# Mutating a nanobody against a cupin domain protein

The target is a cupin domain-containing protein from the TACK group.

Target sequence: MVVIDVLKIPGVKVPPPFARELKVVLDPKVGNYDKATILLSYIEPKSSTGLHKHGSDEIMYVVKGKGEAIEVREDVRKVEGVYEGCVIYASSGVEHEIKNLGDDKLILFCVYVPGLKASGYLEEAIRIAKKYFDNV

Starting nanobody, numbered sequentially along the chain: QVQLQESGGGLVQAGGSLRLSCAASGNSDDLDNMGWYRQAPGKEREFVAAINSRGRRYYADSVKGRFTISRDNAKNTVYLQMNSLKPEDTAVYYCASIPNDYWGQGTQVTVSS

Predicted complex (target, then binder):
Amino acid sequence: MVVIDVLKIPGVKVPPPFARELKVVLDPKVGNYDKATILLSYIEPKSSTGLHKHGSDEIMYVVKGKGEAIEVREDVRKVEGVYEGCVIYASSGVEHEIKNLGDDKLILFCVYVPGLKASGYLEEAIRIAKKYFDNV
Amino acid sequence: QVQLQESGGGLVQAGGSLRLSCAASGNSDDLDNMGWYRQAPGKEREFVAAINSRGRRYYADSVKGRFTISRDNAKNTVYLQMNSLKPEDTAVYYCASIPNDYWGQGTQVTVSS
């Protein structure tokens, strides 16, 4: 059994326009778990993840805050309000964006299946998390 | 490698307009989000505007309604139309990819009162 205190994990701060903090909890390169990437995303007020897509299914749980989930399929846009307790499923290859509409951070617990191919700020977040866990 | 080159900066009176351009060259076909940042003397660099390859646009609150970002994908060029300029808009304006792996050299915008 492994218990992980996310409050102690160092994160990577992504600058505007998609200002947020990313904390990797589990990944094929972190914690000997090879089936998924699991992270916390702390989205700043008036910010978002940006509209993007990736090769993994993504499941997000809203830990705290409120916002909008935006999905684009074949140029058809779907927008749904999300709040604490909502689960958001974004299938592989679908363009999606999560916007923070609150005055506090929007906190998402995110699971990617399979694990994300790391690049940019996620690669840095994985590196920092690995260093942290290797030394505790 | 990607190279970004800004142009269109200069001196303008308050209330005036300028249009900045950012031309991308090299292996720029993979860039999705492009944006503008600015830095005034003695201040931290701040976000101004961004646009993705599908034309979705993002603005800092301080410029919303006055500035418009656009892009011409055929020319690999991003534009910033700056209207209703104020002295506080005076800064060096930088074009950048998002994530910020590539930066231009900057172009000076000076707004006189």

Every structure and outcome here is a computed prediction, with no lab measurement behind it.

1. Is D101G expected to increase the nanobody's affinity for the target? No, a large decrease is expected. The CDR3 aspartate has no steady contact with the target, yet with glycine there the complex cannot be placed reliably. The contacts don't explain the loss.

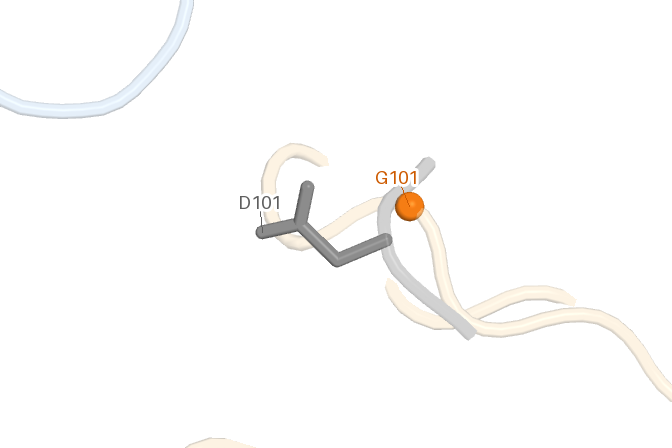
D101G laid onto the starting pose, with the old side chain gray, the new one orange, and no target residue (blue in these close-ups) near enough to draw. The close-ups each come from a single predicted structure, whose polar contacts are dashed; the description keeps to bonds found in a majority of the models.

2. What does N100L do to affinity? It has no discernible predicted effect. In CDR3, N100 only grazes the target's P15 and Y121. Leucine rests against P15, a reasonable partner for a nonpolar side chain, and its backbone hydrogen-bonds to Y121. The added contacts bring no clear advantage, so the starting design remains the incumbent, the best so far.

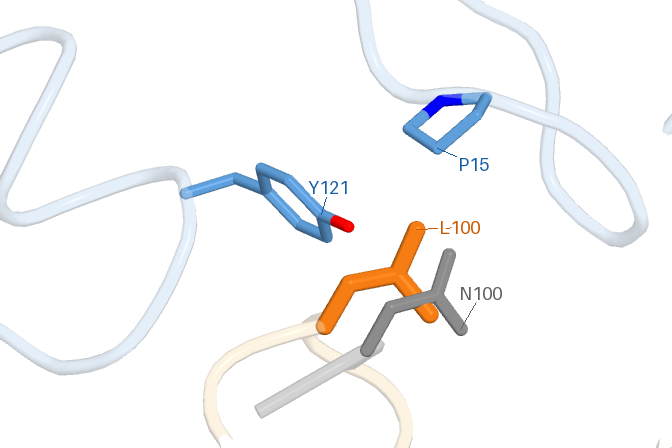
N100L with the target's P15 and Y121.

3. Should the N100S variant keep, gain or lose binding? It is predicted to lose some. The light contacts with the target's P15 and Y121 give way to an uncertain binding pose. Since asparagine and leucine fare alike, size may matter more than polarity here, and serine may be too short.

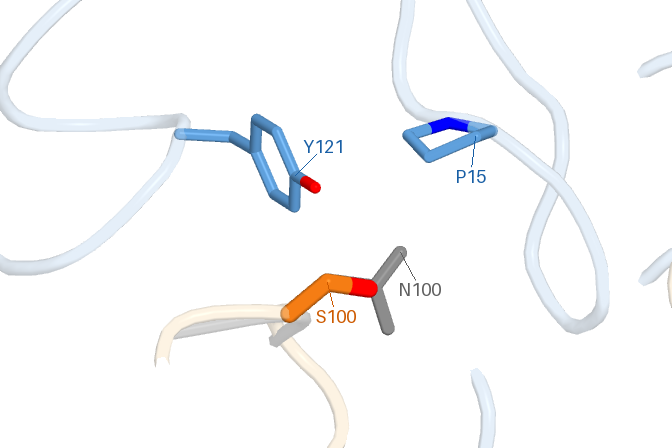
N100S with the target's P15 and Y121.

4. How does I98L alter recognition of the target? Predicted recognition worsens sharply. I98, in CDR3, lies against the target's P17 and F18, and the leucine variant finds no dependable pose. The two side chains are equally large and similarly greasy, so this patch probably depends on shape: isoleucine branches closer to the backbone.

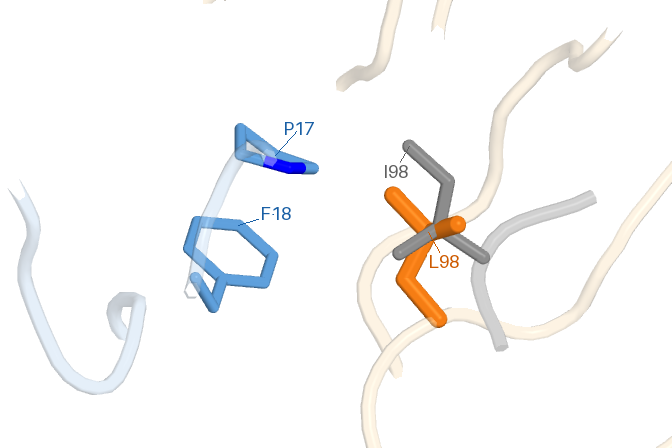
I98L with the target's P17 and F18.

5. In which direction does R54H shift affinity? Downward, by prediction. R54, in CDR2, forms salt bridges with the target's D75 and E95 and leans on E95. Histidine, shorter and usually uncharged, merely brushes E95. Losing both bridges is the likely cost.

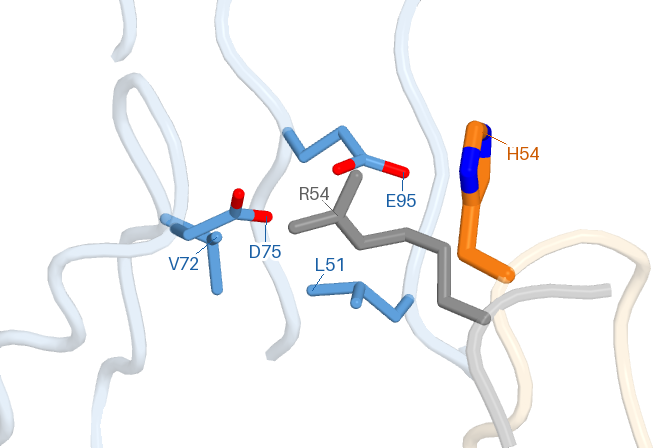
R54H with the target's L51, V72, D75 and E95.

6. What affinity change is expected for Y58F? A decrease. The CDR2 tyrosine sits against the target's F18 and E97, and hydrogen-bonds to E97 and the backbone of L51. Phenylalanine keeps the ring but drops the hydroxyl, and the pose becomes uncertain. The hydroxyl seems to help anchor the starting design.

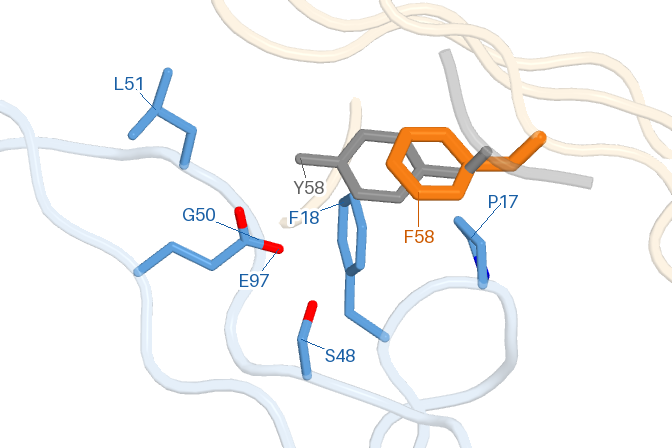
Y58F with the target's P17, F18, S48, G50, L51 and E97.

7. Is R54L expected to raise affinity? No, a drop is expected. Leucine preserves the arginine's close contact with the target's E95 but cannot form salt bridges to it or to D75. Filling the space is apparently not enough beside these acids.

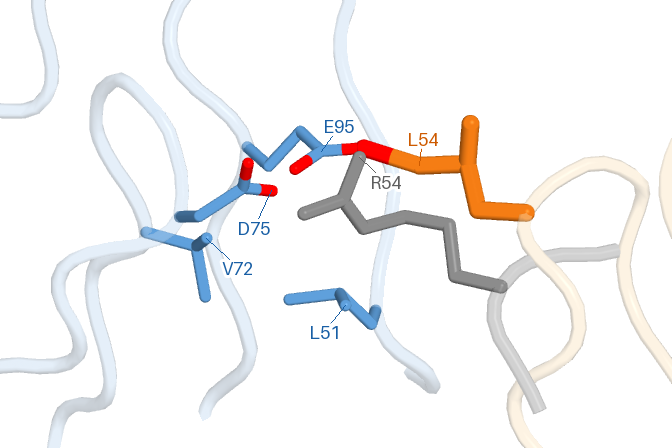
R54L with the target's L51, V72, D75 and E95.

8. What effect does D32A have on affinity? Predicted affinity increases, and this variant becomes the incumbent. D32, in CDR1, only skims the target's L51, and alanine makes no lasting contact, but the interface shifts around it. The nanobody's N33 gains a hydrogen bond to the backbone of target L51, its A50 settles against P17, and its S53 hydrogen-bonds to E95. Meanwhile its Y58 gives up both hydrogen bonds, and its R54 stops leaning on E95 while keeping the salt bridges. Removing an unpaired charge may let the loops seat better.

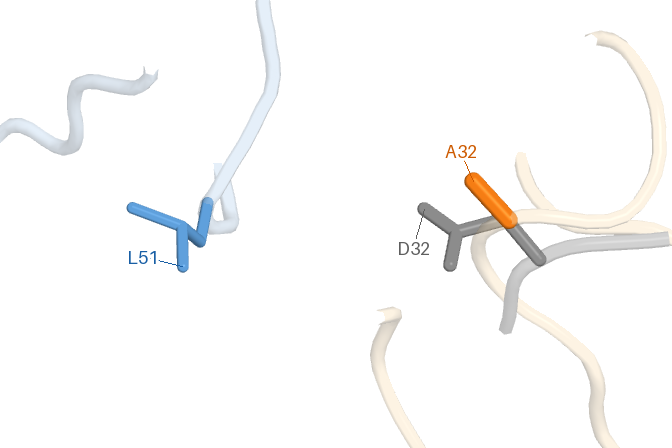
D32A with the target's L51.

9. Would adding N52R keep, gain or lose binding? It is predicted to lose a great deal. The nanobody's N52, in CDR2, is just in touch with the target's L51, and arginine leaves the complex without a trustworthy pose. The target's E97 is nearby and might have welcomed a positive charge, but there may be no room for so long a side chain.

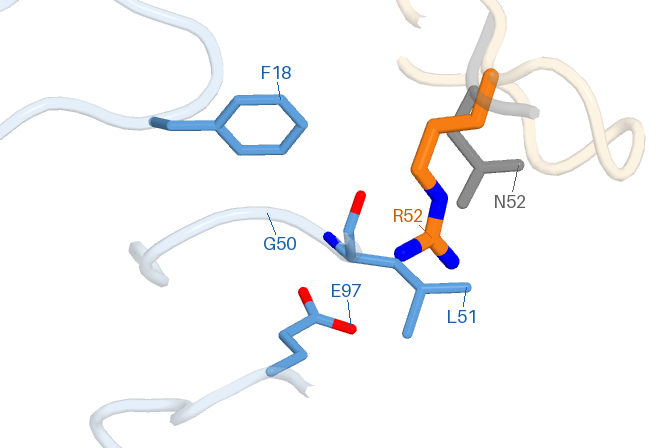
N52R laid onto the incumbent's pose, with the target's F18, G50, L51 and E97.

10. How does R54K change recognition? Modelled recognition becomes much worse. In the incumbent, R54 rests on the target's L51 while bridging D75 and E95. Lysine keeps the charge, yet no convincing pose emerges. Taken with histidine and leucine, this suggests that the site needs arginine's reach and its broad, flat guanidinium group, which can engage both acids.

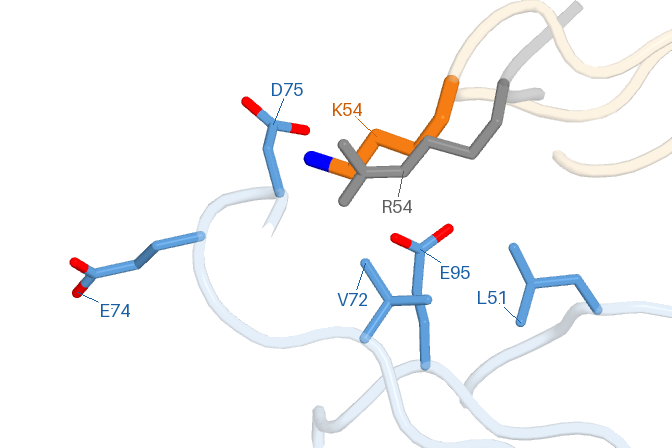
R54K with the target's L51, V72, E74, D75 and E95.

11. Which way does D101G shift affinity now that D32A is in place? Upward, according to the prediction, and D32A/D101G becomes the incumbent. In this background D101 presses against the target's G120. Glycine only lightly meets G120 and Y121, but its nanobody neighbor N100 gains a backbone-to-backbone hydrogen bond with Y121. Glycine's flexibility may let CDR3 draw alongside the target's main chain. The same mutation was very damaging in the starting design, so its value depends on the rest of the binder.

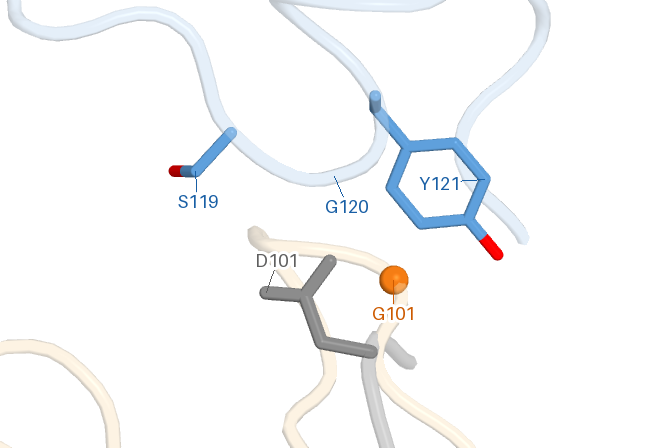
D101G in the D32A background, with the target's S119, G120 and Y121.

12. What affinity change is expected from P99N? A large increase, making D32A/P99N/D101G the incumbent. The CDR3 proline has only glancing contact with the target's R20 and Y121. Asparagine hydrogen-bonds to R20 and to the backbone of T49. Its amide can both accept and donate hydrogen bonds, so it probably satisfies polar groups that proline's ring could not.

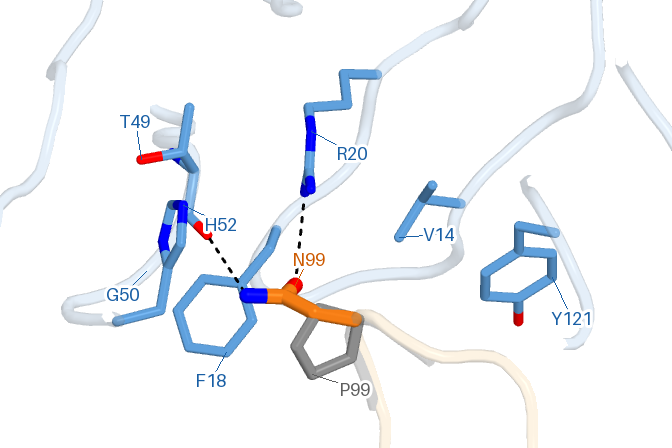
P99N with the target's V14, F18, R20, T49, G50, H52 and Y121.

13. Is Y58P expected to increase affinity? No, a decrease is expected. By now the nanobody's Y58 lies across the target's P17 and F18. Proline keeps only the P17 contact, and although the nanobody's I98 also picks up P17, the variant falls behind. It probably misses the large ring against F18, and proline may also strain the backbone. Neither replacement tried here matches tyrosine.

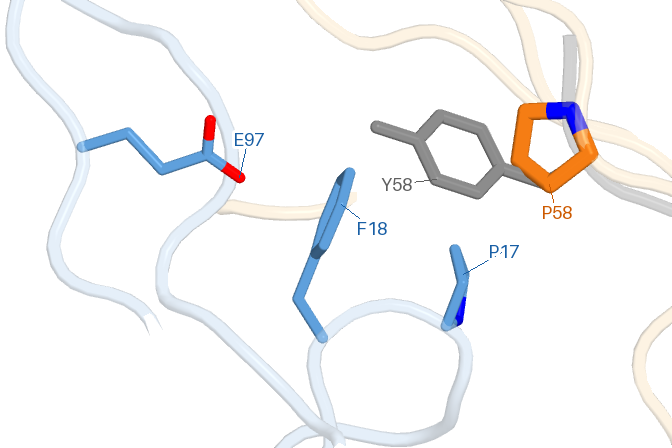
Y58P with the target's P17, F18 and E97.

14. How does N33G affect affinity? Predicted affinity falls. N33, in CDR1, both nestles against the target's F18 and hydrogen-bonds to the backbone of L51, while glycine holds neither contact. Elsewhere, the nanobody's I98 gains contact with P17, but its N100 loses a backbone hydrogen bond with G120. The asparagine appears to help hold the wider interface in place.

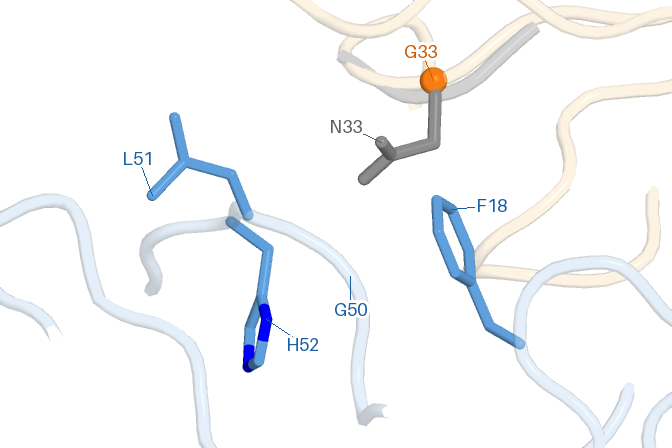
N33G with the target's F18, G50, L51 and H52.

15. Does the G101P variant keep, gain or lose binding? It is predicted to lose binding. Proline fits more closely against the target's G120 and Y121 than glycine does, and the nanobody's I98 gains contact with P17. However, its N99 loses the hydrogen bond to the T49 backbone, its N100 loses the one to G120, and its framework Y37 comes away from P15. A rigid ring probably bends CDR3 out of the shape those contacts need.

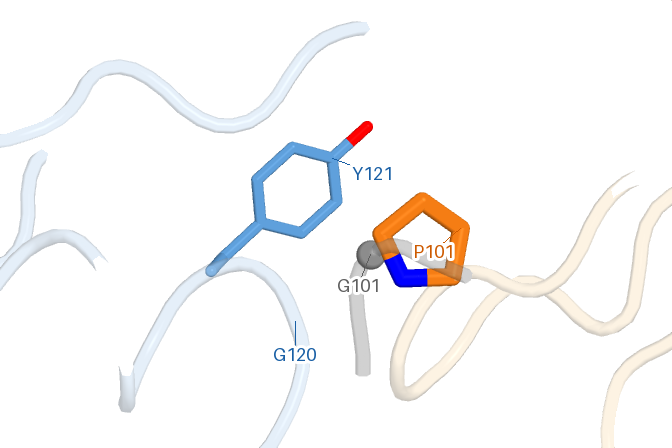
G101P with the target's G120 and Y121.

The best design overall is D32A/P99N/D101G, with a confidently modelled interface and far better predicted binding than the start.

Final sequence: QVQLQESGGGLVQAGGSLRLSCAASGNSDDLANMGWYRQAPGKEREFVAAINSRGRRYYADSVKGRFTISRDNAKNTVYLQMNSLKPEDTAVYYCASINNGYWGQGTQVTVSS

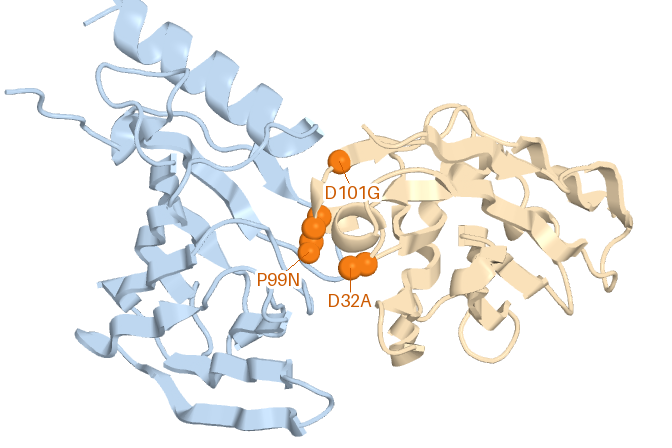
The final complex, with the target pale blue, the nanobody pale orange and the side chains that differ from the start as orange spheres.

The predictions favor a binder that covers the target's nonpolar stretch from P15 to F18 with well-fitting side chains. On the nanobody, that means isoleucine at 98, tyrosine at 58, and asparagine at 33, which also bonds to the target's L51 backbone. The nanobody's Y37, F47 and A50 contact this stretch too, though they were never varied.

Around that patch, the predictions favor specific polar partners: arginine at nanobody position 54 for the target's D75 and E95, and asparagine at 99 for R20 and the T49 backbone. Position 100 bonds through its backbone to the target's G120 and Y121, and in the starting design it tolerates leucine. Alanine is preferred to aspartate at 32, and with that change in place, glycine is preferred at 101.

The predictions argue against arginine at nanobody position 52, serine at 100, proline at 58, 99 or 101, and stripping the side chain from 33. They also warn against assuming that a similar residue will do, since I98L, Y58F and R54K all lower predicted binding.